Q: The target is a bacterial BrnT family toxin: MKLVWDTQKRNKNLQKHGLAFEDADQVFMRPTLEFLDDRFEYGEDRWIAIGMLGVQCVALVYTEQGEALRVISMRKATKEEQNAYEKAVLF

The starting binder is an antibody Fv: VH: QVKLVESGGGVVQPGRSLRLSCEASGFTSSDSSTHWVRQAPGKGLEWVAVITRPADRKYYADSVKGRFTISRDNSKNTVFMQMDSLRAEDTAVYYCHRNEYDSLEVNSYWGQGTLVTVSS VL: DIQMTQSPSTLSASVGDRVTITCRASQSIGSFLAWYQQKAGKAPKLLIYKADSLQSGVPSRFSGSGSETDFTLTISSLQPDDVATYYCQQLNIYPFTFGQGTKVEIK

In silico complex, binder last:
Amino acid sequence: MKLVWDTQKRNKNLQKHGLAFEDADQVFMRPTLEFLDDRFEYGEDRWIAIGMLGVQCVALVYTEQGEALRVISMRKATKEEQNAYEKAVLF
Amino acid sequence: QVKLVESGGGVVQPGRSLRLSCEASGFTSSDSSTHWVRQAPGKGLEWVAVITRPADRKYYADSVKGRFTISRDNSKNTVFMQMDSLRAEDTAVYYCHRNEYDSLEVNSYWGQGTLVTVSS
Amino acid sequence: DIQMTQSPSTLSASVGDRVTITCRASQSIGSFLAWYQQKAGKAPKLLIYKADSLQSGVPSRFSGSGSETDFTLTISSLQPDDVATYYCQQLNIYPFTFGQGTKVEIK
Repeated sequence: MKLVWDTQKRNKNLQKHGLAFEDADQVFMRPTLEFLDDRFEYGEDRWIAIGMLGVQCVALVYTEQGEALRVISMRKATKEEQNAYEKAVLF
Repeated sequence: QVKLVESGGGVVQPGRSLRLSCEASGFTSSDSSTHWVRQAPGKGLEWVAVITRPADRKYYADSVKGRFTISRDNSKNTVFMQMDSLRAEDTAVYYCHRNEYDSLEVNSYWGQGTLVTVSS
Repeated sequence: DIQMTQSPSTLSASVGDRVTITCRASQSIGSFLAWYQQKAGKAPKLLIYKADSLQSGVPSRFSGSGSETDFTLTISSLQPDDVATYYCQQLNIYPFTFGQGTKVEIK
């Protein structure tokens, strides 16, 4: 899996949330609960992936660029998101 | 009702190609991933590949990586597996498989399988 | 890749016996394990998901337990309809590997 990102966004996200975009491949190596991010009109399809980084449930926003995924943000999942993940990832 | 039907199996020589299809009917494309699982005659189950939903991420077993390609055609509600450079050890019944969480129930769907035989 | 090792490979028991099948993961998979039943000539059928949750329509004599690396499928009172091969599968990290299977027979 190829990941790409904007370096400035990566650094801001690490400072704000303590999560490095480099770790997103670990999230994608495990099952994720995904849905289209429709909070705004972005001009591109953005996806929200709820998944696991180690024992931490995270919410990762990304877009598809050919065979690569562009990571936009990553944060700890809310309790509601973690509950939804646990119900949906029965496999 | 959701139903999965595999097709495209047959007898081929080593080094040749086959394309398997998994057609879902009675179900809309949703958040479920589609997996291929194979079983060699008299042997156990082997996980082969997945294509995820709603984003199309693809993962493969090492035994098929670089030779098999999973893909989807949403207009036909069909998942494909292109199998190139076939080997004798690829001989198996190939199942497509989905699991879904529907309200308060888990649903596990399997096709009946399609046989691929790779023989000289 | 995570290796899944089932024990025993074959099990013979009498109707009414308590049957125990084990599955061991080569590394921790949390509770992300499923058990399947497969009868000859048929596709597998889900019995247990998330290590210990009984699938709808599966008889209550089936139960699952365990976490991390050691898992058990139990049939509390073996019935003729339970003659089948049983597989565990880990669902924690791709590839989603299966155990080698356990064939259950009646004496």

Where do they meet?

A: The site includes target F28 through P31, strand residues such as E34 and W47, and the C-terminal stretch ending in L90 and F91. Numbering runs sequentially along each chain, without an antibody scheme. All structures and binding changes here are model predictions, not observations. Each design is built on and compared with the baseline, the best so far.

Q: Heavy P54, in CDR-H2, rests against target E34 and W47, and light N92, in CDR-L3, hydrogen-bonds to target R30. Is heavy P54L with light N92W a tighter or a looser binder?

A: Far looser, by prediction. No reliable pose emerges. Both replacements are bulkier and may crowd the site, but neither can be blamed alone.

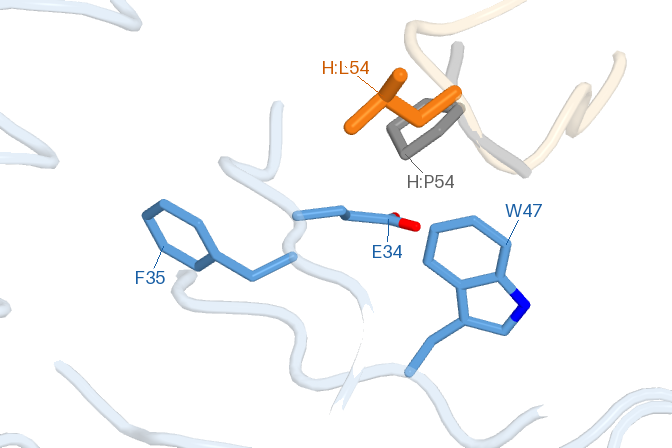
Heavy P54L near target E34, F35 and W47, with the old side chain gray, the new one orange and the target blue. The close-ups each come from a single predicted structure, whose polar contacts are dashed; some don't hold up in repeat predictions, and the text doesn't count them.

Q: Heavy Y59, in CDR-H2, hydrogen-bonds to the backbone of target F28. Would you expect Y59F to loosen the hold?

A: Yes, the predicted hold is much looser, and the pose is uncertain. Phenylalanine lacks the hydroxyl that presumably makes that bond.

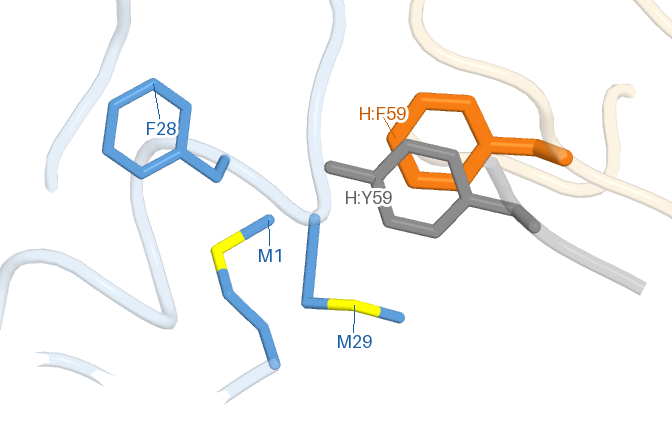
Heavy Y59F beside target M1, F28 and M29.

Q: Heavy S33, in CDR-H1, has no consistent target contact. Verdict on S33N?

A: Beneficial in the model, so it enters the baseline. Asparagine lies against target F91, probably because it reaches farther than serine.

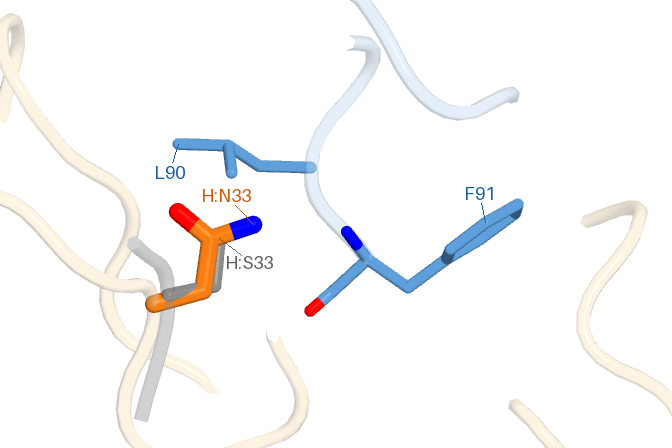
Heavy S33N beside target L90 and F91.

Q: In this baseline, heavy Y59 touches target M1 and M29 as well as bonding to F28. How is binding affected by Y59F now?

A: Negatively, as computed. The ring still meets both methionines, but the hydrogen bond goes, and heavy A55 leaves target W47. Ring packing alone seems insufficient.

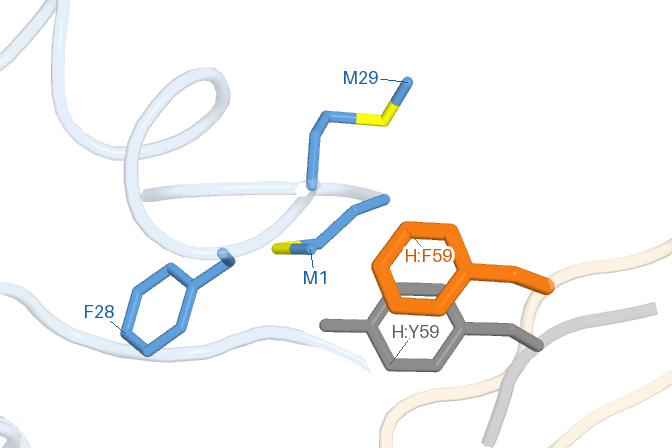
Heavy Y59F with target M1, F28 and M29.

Q: Light F32, in CDR-L1, grazes target F91. Does F32Y bind more tightly or more loosely?

A: More tightly, the model says, and it is kept. Tyrosine only brushes target R30 and Y85. However, heavy N33 and light K50 gain hydrogen bonds to the target backbone at L90 and A88, respectively, and heavy Y101 meets target V89. The benefit may come indirectly from a better-seated target tail.

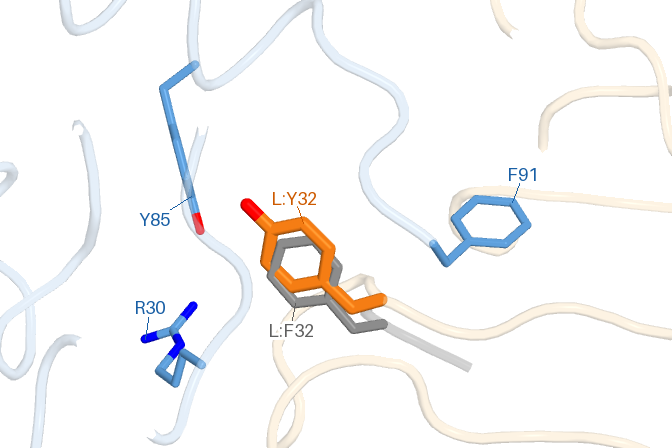
Light F32Y among target R30, Y85 and F91.

Q: Light K50, in CDR-L2, now hydrogen-bonds to the backbone of target E86, K87 and A88. Should K50E weaken the grip?

A: Yes, greatly, in the prediction, which finds no dependable pose. Lysine can donate hydrogen bonds to the carbonyls at a helix end, whereas glutamate would likely repel them.

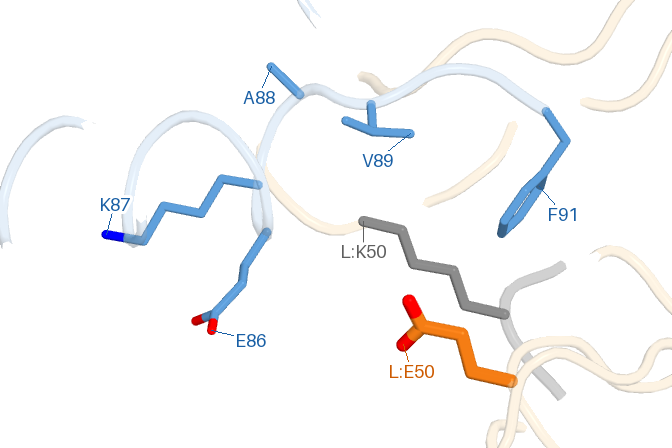
Light K50E near target E86, K87, A88, V89 and F91.

Q: Light Y94, in CDR-L3, lies against target M29 and R30, with a backbone-to-backbone hydrogen bond to M29. What is the verdict on Y94R?

A: Strongly detrimental, by prediction, with no trustworthy pose. Losing the ring and putting a positive charge near target R30 could both hurt.

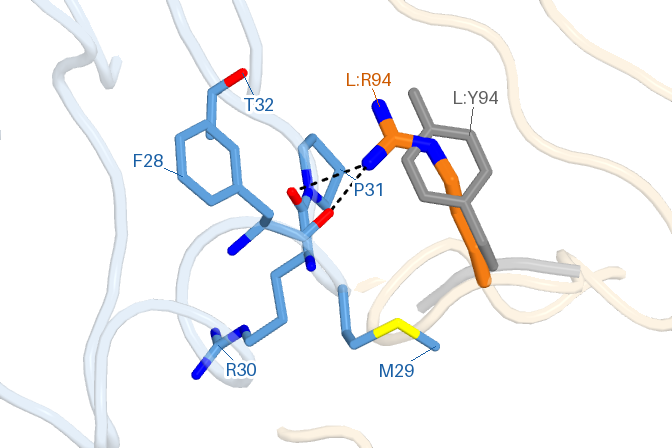
Light Y94R beside target F28 through T32.

Q: In CDR-H3, heavy Y101 contacts target V89, while heavy L104 has no stable contact. What does Y101S/L104D do to binding?

A: It improves predicted binding, and both mutations are carried forward. Heavy S101 skims target K87 and V89, and heavy D104 makes no lasting contact. Heavy H35 gains a hydrogen bond to the target F91 backbone, heavy N99 shifts from target F91 to L90, and heavy V106 also meets L90. The recently gained bonds from heavy N33 and light K50 disappear. The tail seems to resettle, though neither mutation can be credited separately.

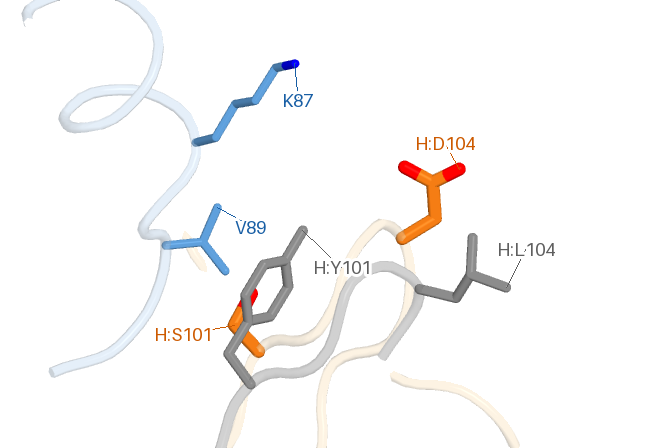
Heavy Y101S/L104D with target K87 and V89.

Q: Heavy D56, in CDR-H2, has no regular target contact, and light I93, in CDR-L3, just brushes target M29 and R30. Tighter or looser with heavy D56L and light I93M?

A: Neither; predicted affinity about matches the baseline, which stays. Light M93 packs more fully against those two residues, and heavy L56 grazes target E64. Heavy N33 and R57 gain hydrogen bonds, but heavy H35, P54 and N99 lose contacts, so the changes may cancel.

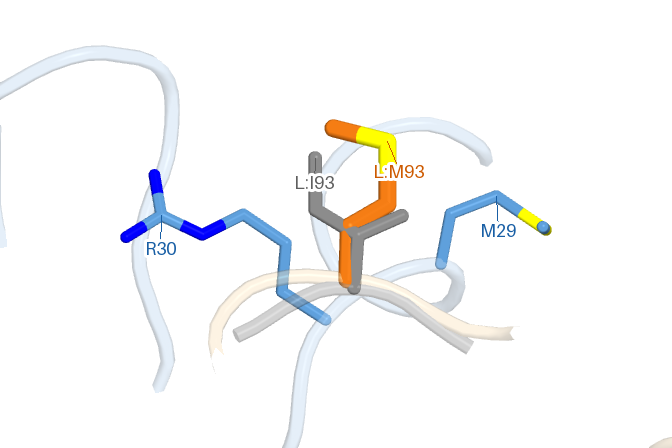
Light I93M beside target M29 and R30.

Q: Light Y94 still bonds to target M29 and leans on R30. Would you expect Y94H to loosen the hold?

A: Yes, the modelled hold loosens. Histidine keeps the backbone bond and adds another to target M29, but no longer packs against R30, and heavy V106 leaves target L90. The extra bond apparently cannot replace the larger ring.

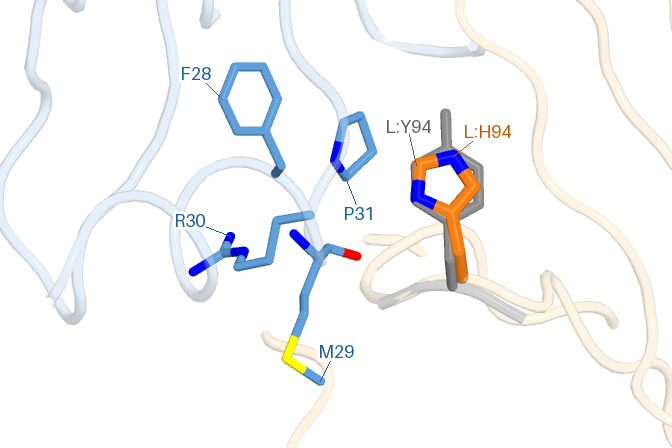
Light Y94H beside target F28, M29, R30 and P31.

Q: Heavy P54 sits against target E34 and W47. Verdict on P54N?

A: Very detrimental, as computed. Asparagine still touches target W47 and hydrogen-bonds to the E34 backbone, but heavy H35 loses its bond to target F91, and heavy N99 and V106 leave target L90. Proline's compact, rigid ring may shape the loop, which would also fit the earlier design containing P54L.

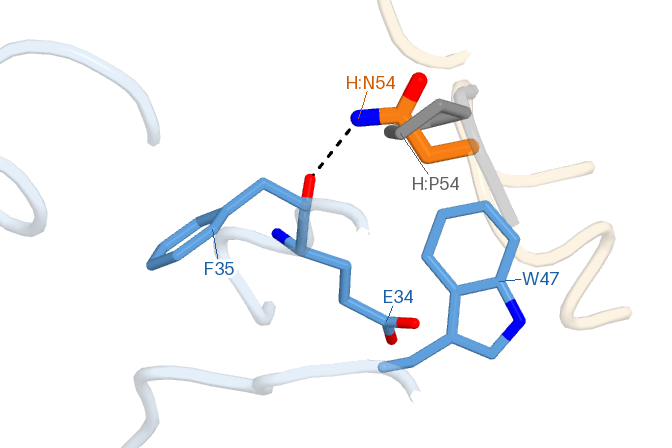
Heavy P54N near target E34, F35 and W47.

Q: Heavy R53, in CDR-H2, has no persistent target contact. How is binding affected by R53F?

A: Predicted binding falls sharply. Phenylalanine makes no steady contact either, yet packing around the tail rearranges: heavy H35 loses its bond to target F91, and light Y49 leaves target V89 and L90. Direct contacts don't explain this; arginine may support the loop's shape.

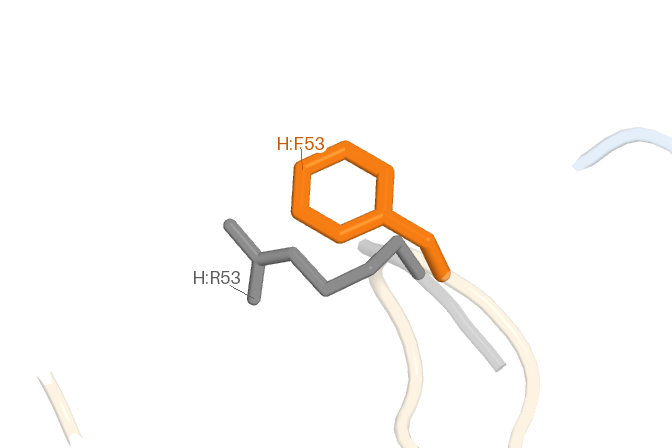
Heavy R53F, with no target residue close enough to draw.

Q: Back at light Y94, which touches target R30 and bonds to M29, is Y94F tighter or looser?

A: Looser, by prediction. Phenylalanine keeps the backbone bond and the contact with target R30, and adds target P31, so the contacts don't explain the loss. Tyrosine beats arginine, histidine and phenylalanine here, suggesting that both ring and hydroxyl matter.

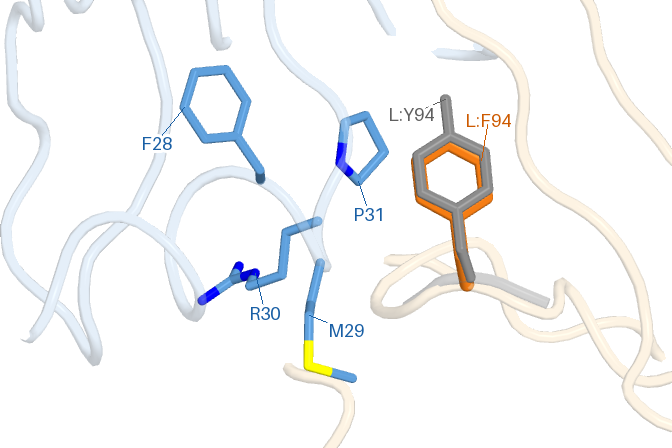
Light Y94F beside target F28, M29, R30 and P31.

Q: Heavy A55, in CDR-H2, rests on target W47, and light N92 hydrogen-bonds to target R30. Should heavy A55G with light N92D weaken the grip?

A: Yes, the expected weakening is large. Aspartate forms a salt bridge with target R30, but glycine gives up target W47 and only skims Y62 and E64. Heavy V106 also leaves target L90. Lost packing and a floppier loop are plausible causes, though the aspartate could share the blame.

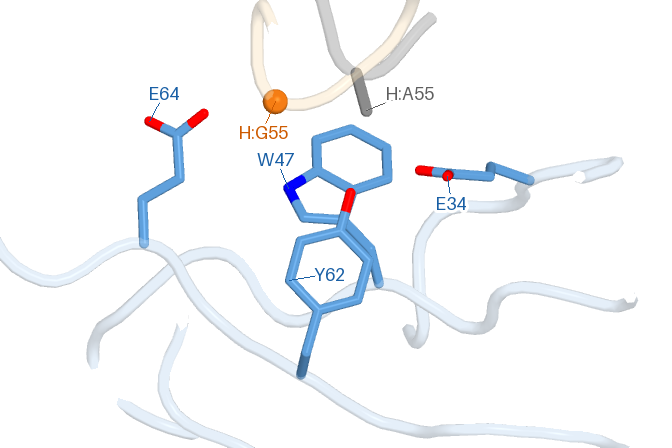
Heavy A55G near target E34, W47, Y62 and E64.

Q: Light D52, in CDR-L2, has no consistent target contact. Verdict on D52T?

A: Neutral in the model, so the baseline stays. Threonine also makes no steady contact, which probably explains the indifference.

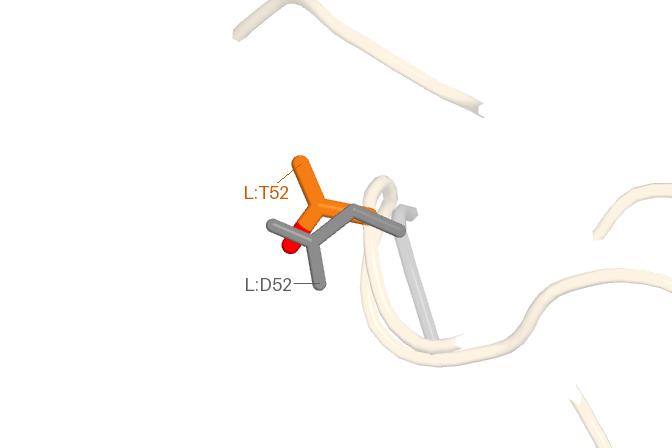
Light D52T, with no target residue near enough to show.

Q: Which design is best overall?

A: The one with heavy S33N/Y101S/L104D and light F32Y. It is predicted to bind far better than the start, with a confidently modelled interface: VH: QVKLVESGGGVVQPGRSLRLSCEASGFTSSDSNTHWVRQAPGKGLEWVAVITRPADRKYYADSVKGRFTISRDNSKNTVFMQMDSLRAEDTAVYYCHRNESDSDEVNSYWGQGTLVTVSS VL: DIQMTQSPSTLSASVGDRVTITCRASQSIGSYLAWYQQKAGKAPKLLIYKADSLQSGVPSRFSGSGSETDFTLTISSLQPDDVATYYCQQLNIYPFTFGQGTKVEIK

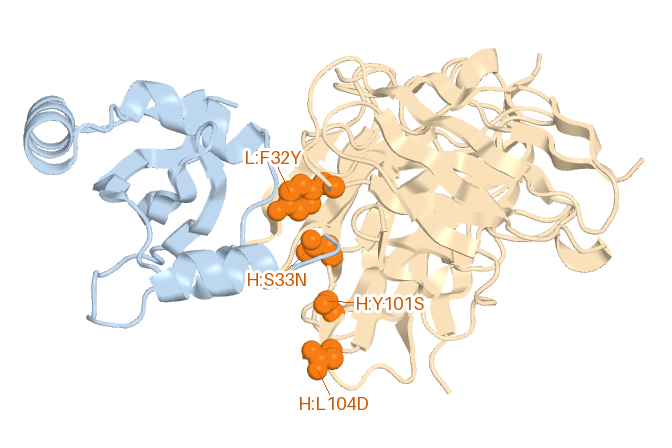
The final complex, with the target pale blue, the binder pale orange and side chains that differ from the start as orange spheres.

Q: What does this target want from a binder?

A: The predictions favor a snug fit around the target's hydrophobic tail, V89 to F91, supplied by heavy H35, N99 and V106 and light Y49, K50 and F96. Nearby, they favor asparagine at heavy 33, tyrosine at light 32, and heavy S101 and D104 as a pair.

Along target F28 to R30, they favor tyrosines at heavy 59, whose hydroxyl can bond to the backbone, and at light 94, with light N92 bonding to R30. On the strands, compact heavy P54 and A55 cover target W47, while positively charged heavy R57 pairs with target E34.

They argue against an acid at light 50, removing the hydroxyl at heavy 59 or light 94, and disturbing heavy R53 or P54. A new hydrogen bond or salt bridge is no guarantee of better predicted binding, especially when packing is lost elsewhere.